A nanobody on the acidic, greasy helical face of an acyl carrier protein

The surface that matters here is a patch built mostly from helices on an acyl carrier protein from a candidate division NC10 bacterium. Its middle is greasy, with leucine, methionine, phenylalanine and proline side chains exposed. Along one side sit acidic residues, glutamates and an aspartate, which give that edge a negative charge. A serine and an asparagine add places for hydrogen bonds. Acyl carrier proteins carry growing fatty-acid chains during their synthesis. The sequence shown may be one domain of the full protein.

The binder is a nanobody, a single antibody domain that reaches its target mainly through three loops, CDR1, CDR2 and CDR3. Everything said here about structure and binding is computed, not measured in a laboratory. Residues are numbered sequentially along each chain as shown, not by an antibody scheme.

Target sequence: MQAMKEQYSPMADGGTSYETILKDIFARLEPHAKSGRELSESTDLNRDLNLDSLAVMELMFELEDRFNISVPMNLLPEVSTIGDLAKLVQRIEARRR

Starting nanobody sequence: QVQLQESGGGLVQPGGSLRLSCAASGSTLSNYFVGWYRQVPGKERELVATILSDDVTRFADSARGRFTISRGNAKNTVYLQMNNLKPEDTAVYYCWSLNASNFKNQTWGQGTQVTVSS

Here is the predicted structure of the unmutated complex.
């Protein structure tokens, strides 16, 4: 936890850490995890979790709401793994506005 | 492999309307997300509107209430109806698609110029 993170300037905070975004994505994807496999940042959304474009888009909508961002859909092809998705979310949040 | 061709751009006065068409060849668009992006010279492409494979639509704030997006009866066409056009809407408009079953499979059209000027 950041020592100087007070309630008086939540809108002026820096972007959300990669680790925080990553943990949020892990929690959302836990129901899709295959038996005997743990999720990691190298987990592939399609190959390992069998998510198609619609499922990934629904996940993206949830992340948009959670992090108050708007993710351009044309960037989705850059994403293969959970780590890629977390980096994309972090990048978009940093460039928001 | 789908290929996209835009049409319907042109010169229009402020307050006017245009309907852009995106025609697909090589496949129908029924299993595709389809969107319209626009680009002003020197800036990145920005989303205007999308229609997902389940027909849910989304709009940029600048387009909400003025633009609509729809699929044509021909299954290979998507339209962007643009009403109450403003000079700020001047851009090259691109059709974009994403395969609903393979999020790595995206395609861009060549673009059509829209110019809103007095």
């Amino acid at each position: 936890m950041q020592a100087m993170k007070e309630q008086y300037s939540p809108m002026a905070d820096g972007g959300t850490s990669y680790e925080t975004i990553l943990k949020d994505i892990f929690a959302r994807l836990e129901p899709h995890a295959k038996s005997g496999r743990e999720l990691s940042e190298s987990t592939d959304l399609n190959r390992d979790l069998n998510l198609d474009s619609l499922a990934v888009m629904e996940l993206m909508f949830e992340l948009e709401d959670r992090f108050n961002i708007s993710v351009p859909m044309n960037l989705l092809p850059e994403v293969s793994t959970i780590g890629d998705l977390a980096k994309l979310v972090q990048r978009i949040e940093a460039r928001r506005r | 492999q789908v290929q996209l061709q835009e049409s319907g751009g042109g010169l229009v006065q402020p307050g006017g309307s245009l309907r852009l068409s995106c025609a697909a060849s090589g496949s129908t668009l029924s299993n595709y997300f389809v969107g319209w992006y626009r680009q002003v010279p020197g800036k990145e492409r920005e989303l205007v509107a999308t229609i997902l494979s389940d027909d849910v639509t989304r709009f940029a704030d600048s387009a909400r209430g003025r633009f609509t997006i729809s699929r044509g009866n021909a299954k290979n066409t998507v339209y962007l109806q643009m009403n109450n056009l403003k000079p700020e809407d001047t851009a090259v408009y691109y059709c974009w698609s994403l395969n609903a079953s393979n999020f790595k499979n995206q395609t861009w059209g060549q673009g059509t110029q829209v110019t809103v000027s007095s």

In the starting model, F33 in CDR1 lies against target residues S53, L54 and M57. In CDR2, T50 touches M73, L52 covers F61 and M73, and R58 covers F61 while forming a salt bridge with E64. D54, also in CDR2, is near E58, another negative charge. In CDR3, W96 rests on M73 and N74, F103 reaches N46, S53 and V56, and the backbones of N99, A100, N102 and F103 hydrogen-bond to S53. The side chains of K104 and Q106 bond to target backbone and lie on P77. From the framework, Y37 hydrogen-bonds at M73 and N74, and W108 rests on N74. This design is the first current lead.

1. The first candidate carries one CDR3 substitution, Q106R, and its predicted affinity is much lower than that of the current lead. In the lead, the Q106 side chain hydrogen-bonds to the backbone of target N74 and lies against P77. The model gives no dependable placement for R106, so the new contacts are unknown. A plausible inference is that a longer, charged side chain replaces neutral glutamine poorly beside a proline. The lead is unchanged.

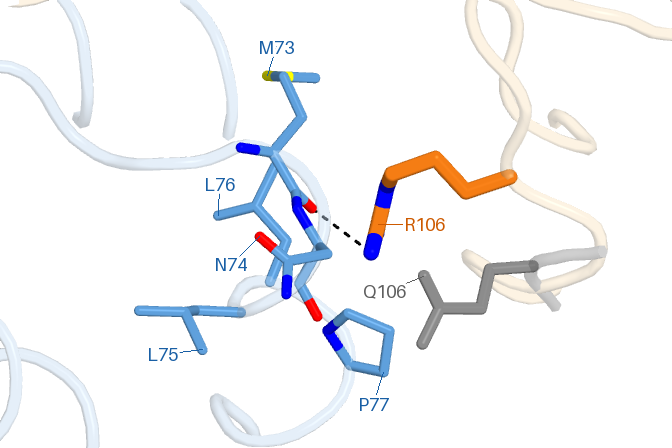
Close-up of Q106R, with the old side chain in gray, the new one in orange, and target residues M73, N74, L75, L76 and P77 in blue. Dashes in these pictures mark polar contacts in a single prediction; only those that persist from model to model count as bonds in the text.

2. The next candidate joins CDR1 and CDR3 substitutions, F33M/N102D, and comes out behind in the prediction. F33 had covered target S53, L54 and M57, while the backbone of N102 had bonded to S53. Neither replacement is placed reliably. Methionine is still nonpolar but lacks the aromatic ring, and aspartate brings a negative charge to a largely acidic target; either could contribute, and the pair cannot be separated. The starting design stays in front.

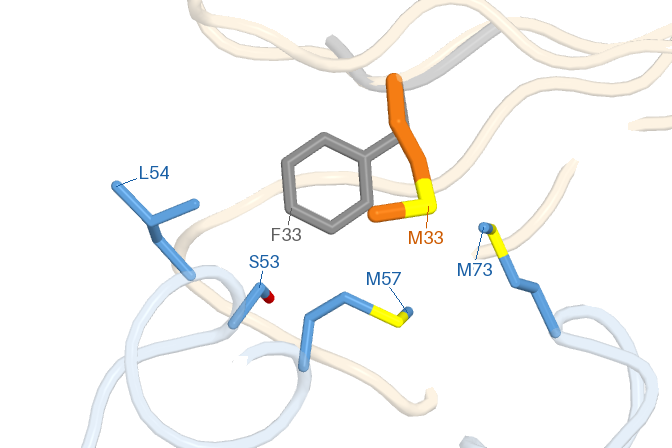
Close-up of F33M, with the variant laid onto the earlier design's pose, beside target residues S53, L54, M57 and M73.

3. F33T/N102H changes the same two positions, and this time predicted affinity is about level with the lead. T33 keeps only M57 of the three target residues that F33 covered, and H102 makes only marginal contact with S53. Elsewhere, W96 gains M57 and L98 gains S53 and M57, while T50 loses M73 and K104 loses its bond to the backbone of V79. The new nonpolar contacts may offset those lost, though this is an inference. Without a gain, the candidate is not carried forward.

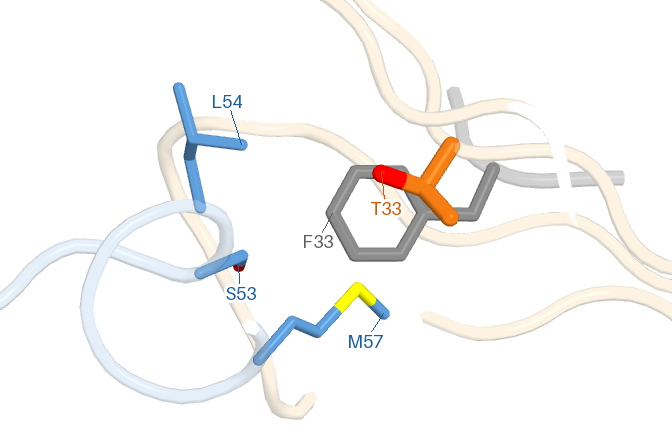
Close-up of F33T, with target residues S53, L54 and M57.

4. R58K, a single substitution in CDR2, also leaves predicted affinity about the same. Both side chains lie on target F61 and form a salt bridge with E64. The likely reason is simple: lysine keeps the positive charge that faces the glutamate. Arginine remains in the lead.

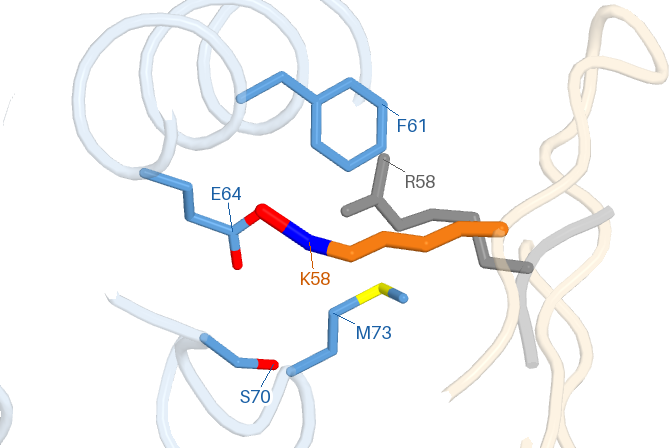
Close-up of R58K, with target residues F61, E64, S70 and M73.

5. At the same position, R58W is predicted to bind less well than the lead. Tryptophan could in principle suit the aromatic F61, but it has no positive charge to pair with E64, and its placement in the model is uncertain. Loss of that charge pairing is the most straightforward inference. R58 is kept.

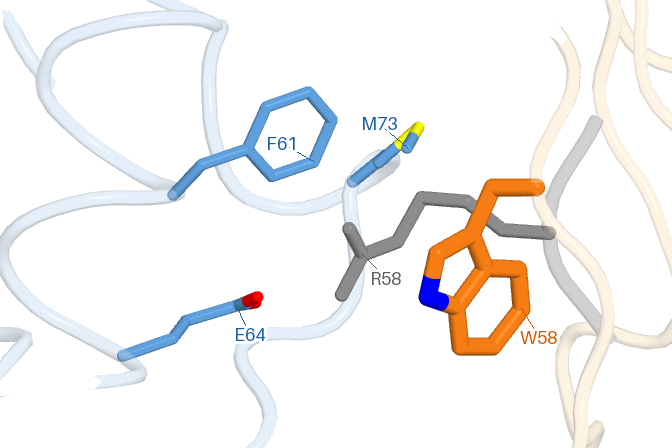
Close-up of R58W, with target residues F61, E64 and M73.

6. Three substitutions arrive together in F33L/R58Y/Q106Y, one in each CDR, and predicted affinity is lower. The lead's F33 covers S53, L54 and M57, R58 pairs with E64 over F61, and Q106 bonds to the backbone of N74 beside P77. None of the three new side chains has a trustworthy position. Tyrosine at 58 cannot replace arginine's charge, which may matter, but the trio does not show which change costs most. The lead stands.

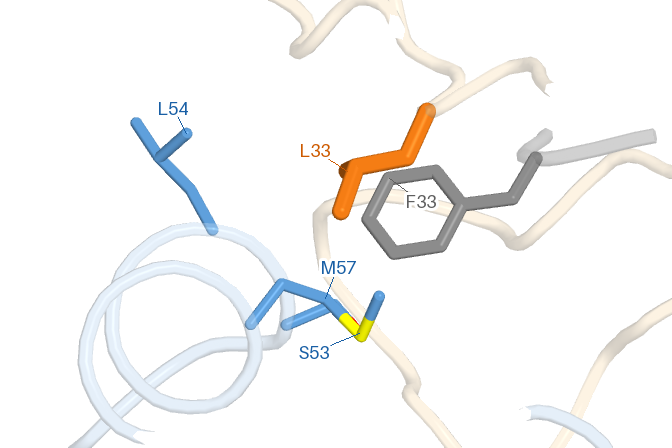
Close-up of F33L, with target residues S53, L54 and M57.

7. This candidate pairs a CDR2 substitution with one in CDR3, V56K/W96Y, and its predicted affinity is much higher. V56 had no steady target contact; K56 forms a salt bridge with E58 and lies along F61. Y96 keeps W96's contacts with M73 and N74. F33 also gains M73, R58 adds a salt bridge with D65, and F103 reaches P77, although the backbones of N99, A100 and F103 lose bonds to S53. A100 keeps one. New positive charge beside an acidic residue is a reasonable explanation, but the two substitutions were not tested apart. Both are carried forward in the new current lead.

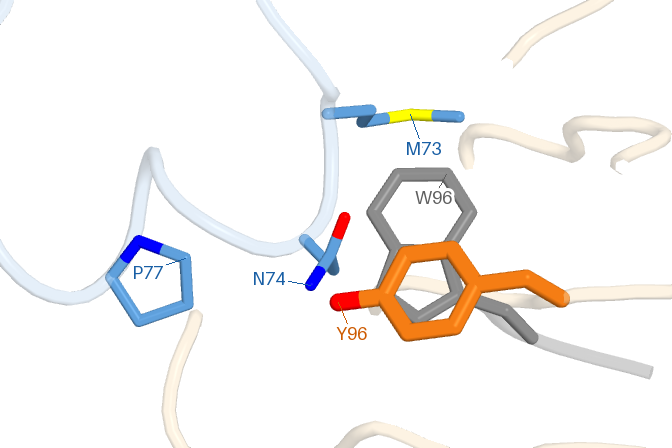
Close-up of W96Y, with target residues M73, N74 and P77.

8. R58K returns, now on the new lead, and predicted affinity falls far below it. The listed contacts do not explain this: lysine, like arginine, lies on F61 and forms salt bridges with both E64 and D65. The same substitution was about level on the starting design, so its predicted effect depends on the surrounding interface. R58 stays.

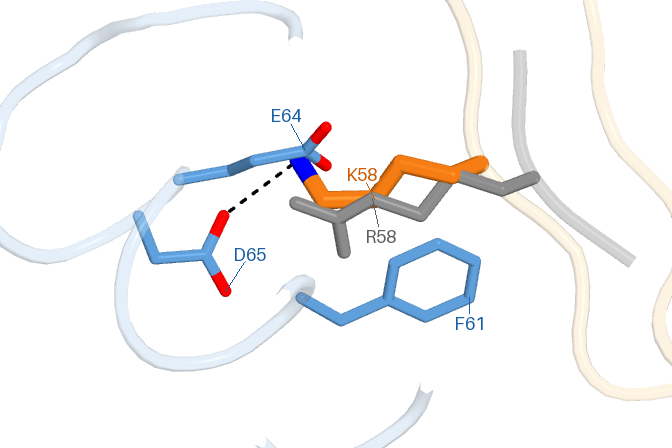
Close-up of R58K, with target residues F61, E64 and D65.

9. T50G/L98V trims one side chain in CDR2 and another in CDR3, and it comes out far behind in the prediction. In the lead, T50 rests on target M73, while L98 only grazes M73 and P77. Neither new residue is placed with confidence. Glycine has no side chain with which to cover M73, and valine is smaller than leucine, so lost nonpolar surface is a fair inference. The two effects cannot be divided, and the lead is retained.

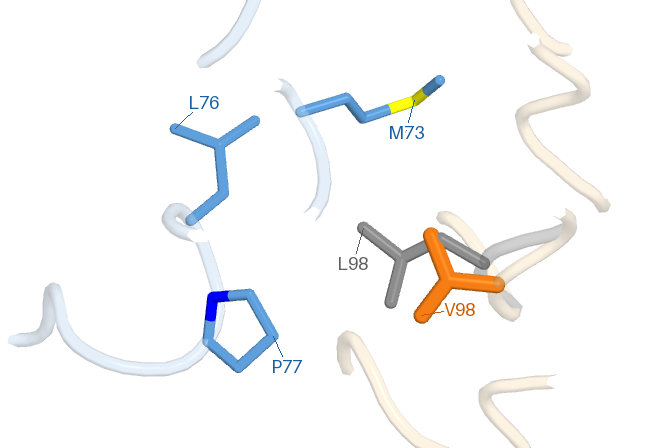
Close-up of L98V, with the variant laid onto the earlier design's pose, beside target residues M73, L76 and P77.

10. Two nearby CDR2 substitutions make up L52F/D54N, whose predicted affinity is much lower. L52 covers L54, M57 and F61; F52 keeps M57 and F61 but loses L54. D54 also lies against L54, despite being near the like-charged E58, whereas N54 makes only slight contact with E58. Removing a negative charge there might have been expected to help, yet the pair does not. Weaker coverage of nonpolar L54 may contribute. Neither substitution is kept.

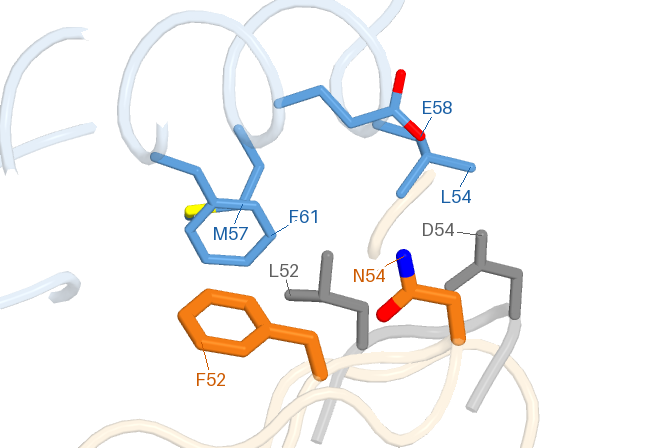
Close-up of L52F and D54N, with target residues L54, M57, E58 and F61.

11. With A100H, a single CDR3 substitution, predicted affinity again drops by a large margin. The backbone of residue 100 still hydrogen-bonds to S53, and the histidine side chain even adds contact with L54. The contact list therefore does not account for the result. Histidine's much greater size could be hard to accommodate here, but that remains an inference. A100 is retained.

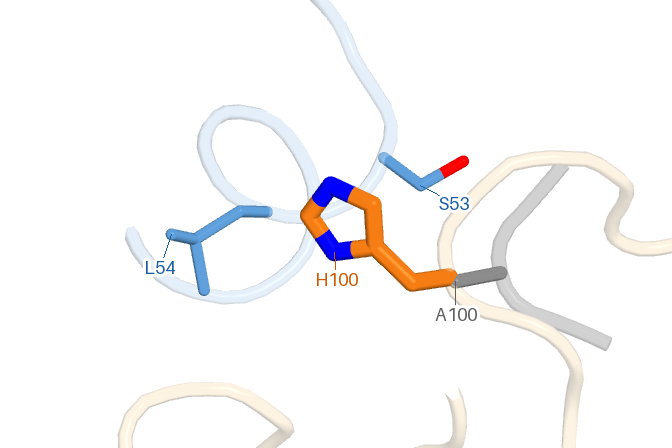
Close-up of A100H, with target residues S53 and L54.

12. Y96R replaces the CDR3 tyrosine alone, and the candidate falls well short of the lead in the prediction. Y96 rests on target M73 and N74, while R96 has no dependable position. Arginine is charged and lacks an aromatic ring, which probably makes it a poorer partner for nonpolar M73. Y96 remains in place.

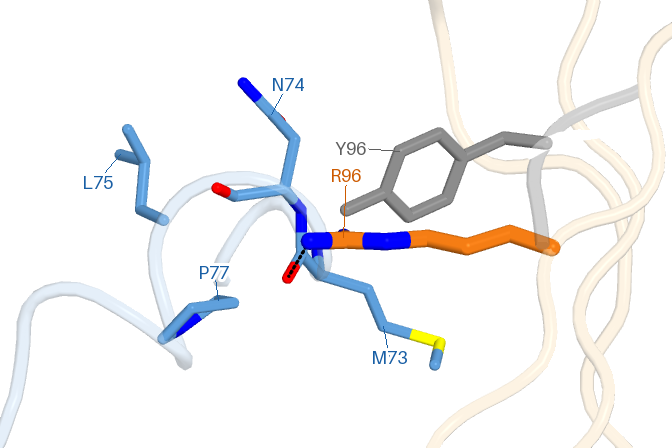
Close-up of Y96R, with target residues M73, N74, L75 and P77.

13. F33D puts a negative charge in CDR1, and predicted affinity is far lower. In the lead, F33 covers S53, L54, M57 and M73, a mostly nonpolar group. D33 is not placed reliably. A small charged side chain is a poor chemical match for leucine and methionine, which is the likeliest reason. The lead keeps F33.

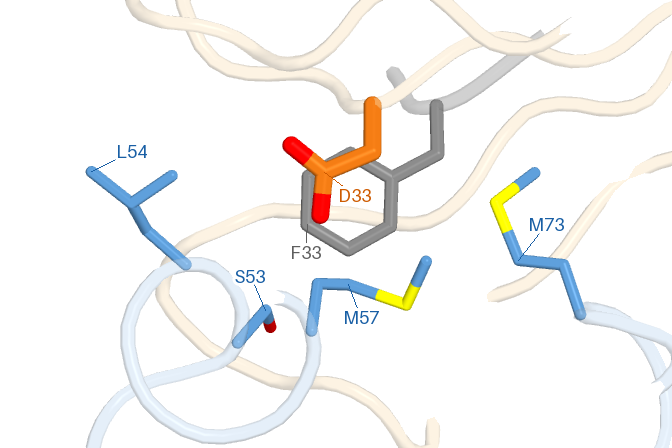
Close-up of F33D, with target residues S53, L54, M57 and M73.

14. K56T/Y96W revisits the CDR2 and CDR3 positions of the current lead, and much of the predicted affinity is lost. T56 has no steady target contact, so the salt bridge with E58 and the contact with F61 disappear. W96 still rests on M73 and N74. F103 regains a backbone bond to S53 and touches V56, and K104 bonds to the backbone of V79, but F33 loses M73, D54 loses L54 and F103 loses P77. Losing lysine's charge is a plausible cause, though tryptophan's share is unresolved. K56 and Y96 stay.

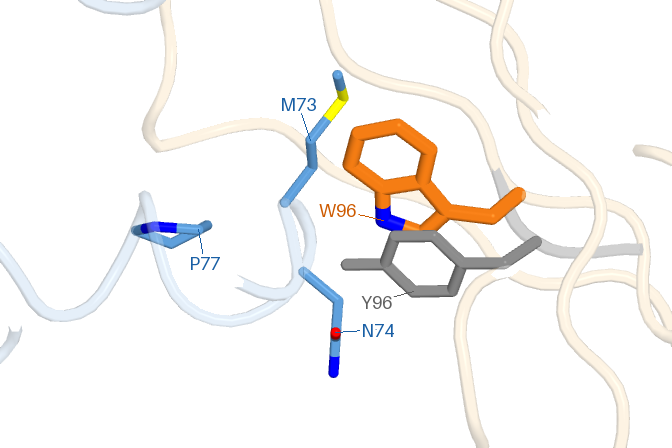
Close-up of Y96W, with target residues M73, N74 and P77.

15. Two CDR1 substitutions form F33Q/V34L, and the prediction puts it about level with the lead. Q33 still covers S53, L54 and M57 and adds a hydrogen bond to S53, but it loses M73. V34 had only marginal contact with M73, and L34 has no steady contact. Y37 gains M73 but loses a bond to N74; L98 gains M57, the backbone of N99 bonds to S53, and F103 loses P77. Glutamine's ability to hydrogen-bond may compensate for its polarity. With no advantage, the pair is not adopted.

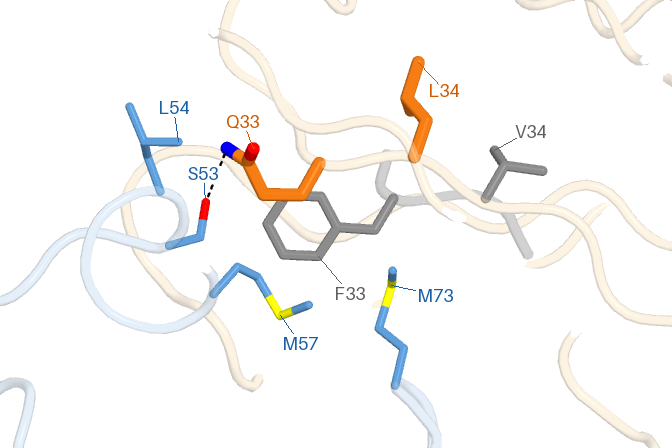
Close-up of F33Q and V34L, with target residues S53, L54, M57 and M73.

16. D54S/R58Q/Y96H alters two CDR2 positions and one in CDR3, and it comes out far behind. S54 keeps contact with L54 and removes the negative charge near E58. Q58 still covers F61 but has a hydrogen bond to E64 instead of salt bridges with E64 and D65. H96 keeps M73 and N74, and Y37 gains P72. Loss of positive charge at 58 is one likely cost, but the combination isolates nothing. All three original residues remain.

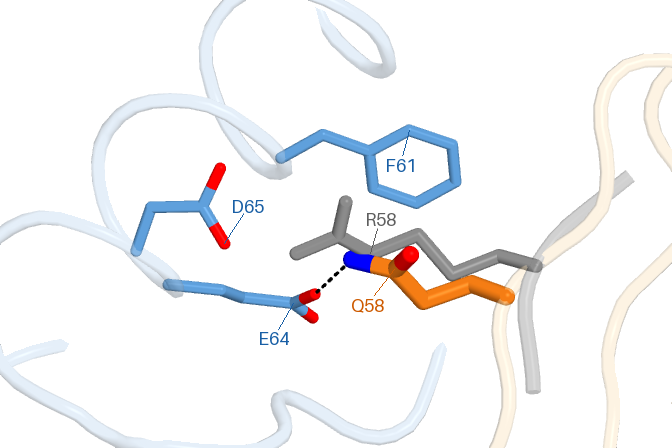
Close-up of R58Q, with target residues F61, E64 and D65.

17. R58F/F103Y changes CDR2 and CDR3, and predicted affinity is much lower, even though several contacts appear. F58 retains F61 but loses both salt bridges. Y103 touches S53, V56, L76 and V79, and bonds to S53 through its backbone and to the backbone of V79 through its side chain, but no longer lies on P77. N99 and A100 gain backbone bonds to S53 and K104 gains P77, while L52 and D54 lose L54. The missing charge at 58 may outweigh the additions, though tyrosine's effect cannot be separated. The lead holds.

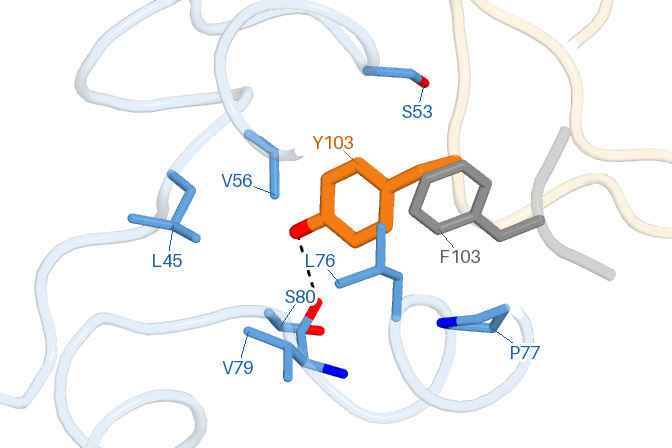
Close-up of F103Y, with target residues L45, S53, V56, L76, P77, V79 and S80.

18. F103L, tested alone in CDR3, raises predicted affinity above the lead. L103 gives up contact with S53 but keeps the nonpolar L76 and P77. Around it, F33 gains L76, and L98 gains both L76 and P77. The smaller nonpolar side chain may let its neighbors share this greasy area. L103 joins K56 and Y96 in the new current lead.

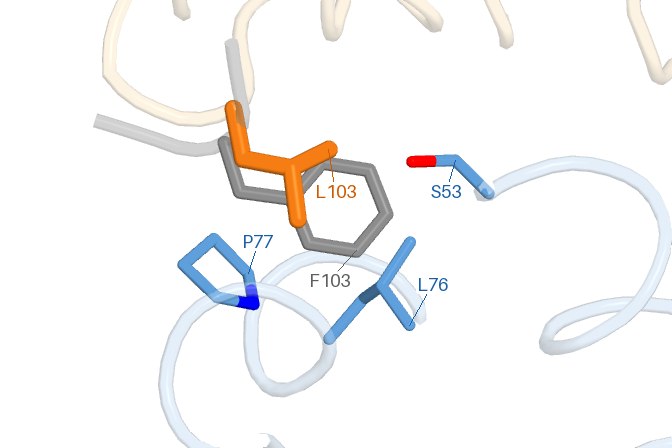
Close-up of F103L, with target residues S53, L76 and P77.

19. S53T/N99D/S101A combines one CDR2 and two CDR3 substitutions, and it comes out ahead in the prediction. The direct contacts say little about why: T53 grazes L54 just as S53 did, and residues 99 and 101 have no steady target contact before or after. The one listed gain is at T50, which now rests on M73. No single substitution can be credited. All three are carried forward.

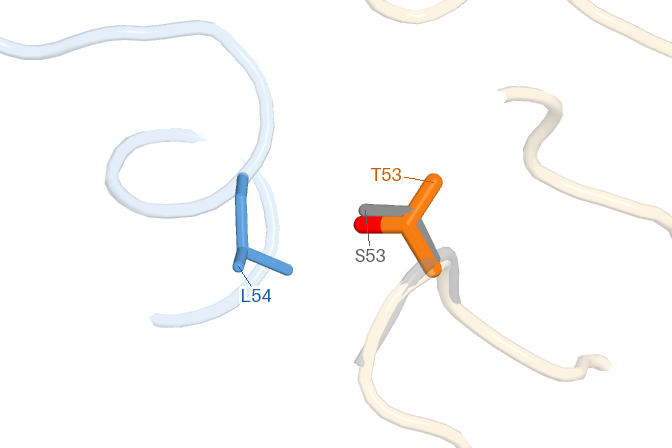
Close-up of S53T, with target residue L54.

This last candidate is the best design overall, with much higher predicted affinity than the start. It carries V56K/W96Y/F103L/S53T/N99D/S101A.

Final nanobody sequence: QVQLQESGGGLVQPGGSLRLSCAASGSTLSNYFVGWYRQVPGKERELVATILTDDKTRFADSARGRFTISRGNAKNTVYLQMNNLKPEDTAVYYCYSLDAANLKNQTWGQGTQVTVSS

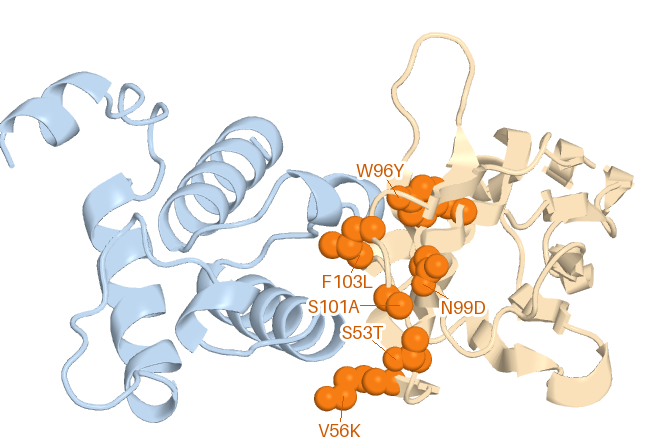
The whole final complex, with the target in pale blue, the binder in pale orange, and the side chains that differ from the start as orange spheres.

What this target wants, as far as the predictions show, is a nonpolar center flanked by positive charge. In CDR2, they favor arginine at 58, over F61 and beside E64 and D65. Lysine is about level on the starting design but much worse on the improved one, and every uncharged replacement falls behind, though only tryptophan was tested alone. Lysine at 56, beside E58 and F61, belongs to a favorable pair, and losing it belongs to an unfavorable one. L52 and T50 supply nonpolar cover and M73 contact, but their replacements came only in pairs. D54 looks poorly matched to E58, yet both combinations that neutralize it fare much worse, so its charge alone is not a reason to change it.

In CDR3, the predictions favor an aromatic residue at 96 against M73 and N74. Arginine is strongly disfavored there, while the choice between tyrosine and tryptophan was never isolated. Leucine at 103 is the clearest single gain, placed against L76 and P77 with L98 alongside. Small A100 is preferred to histidine, and glutamine at 106 to arginine. The benefit of T53, D99 and A101 belongs to the group and remains unexplained.

In CDR1, F33 covers S53, L54, M57, M73 and L76. Threonine and glutamine hold level there in paired substitutions, so an aromatic ring is not strictly required, but aspartate is strongly disfavored. Framework contacts from Y37, E44, L47 and W108 complete the final model; these positions were not varied, so their importance is untested. The main things to avoid are negative charge at 33, loss of positive charge at 58, and the assumption that keeping the same contacts will preserve predicted affinity.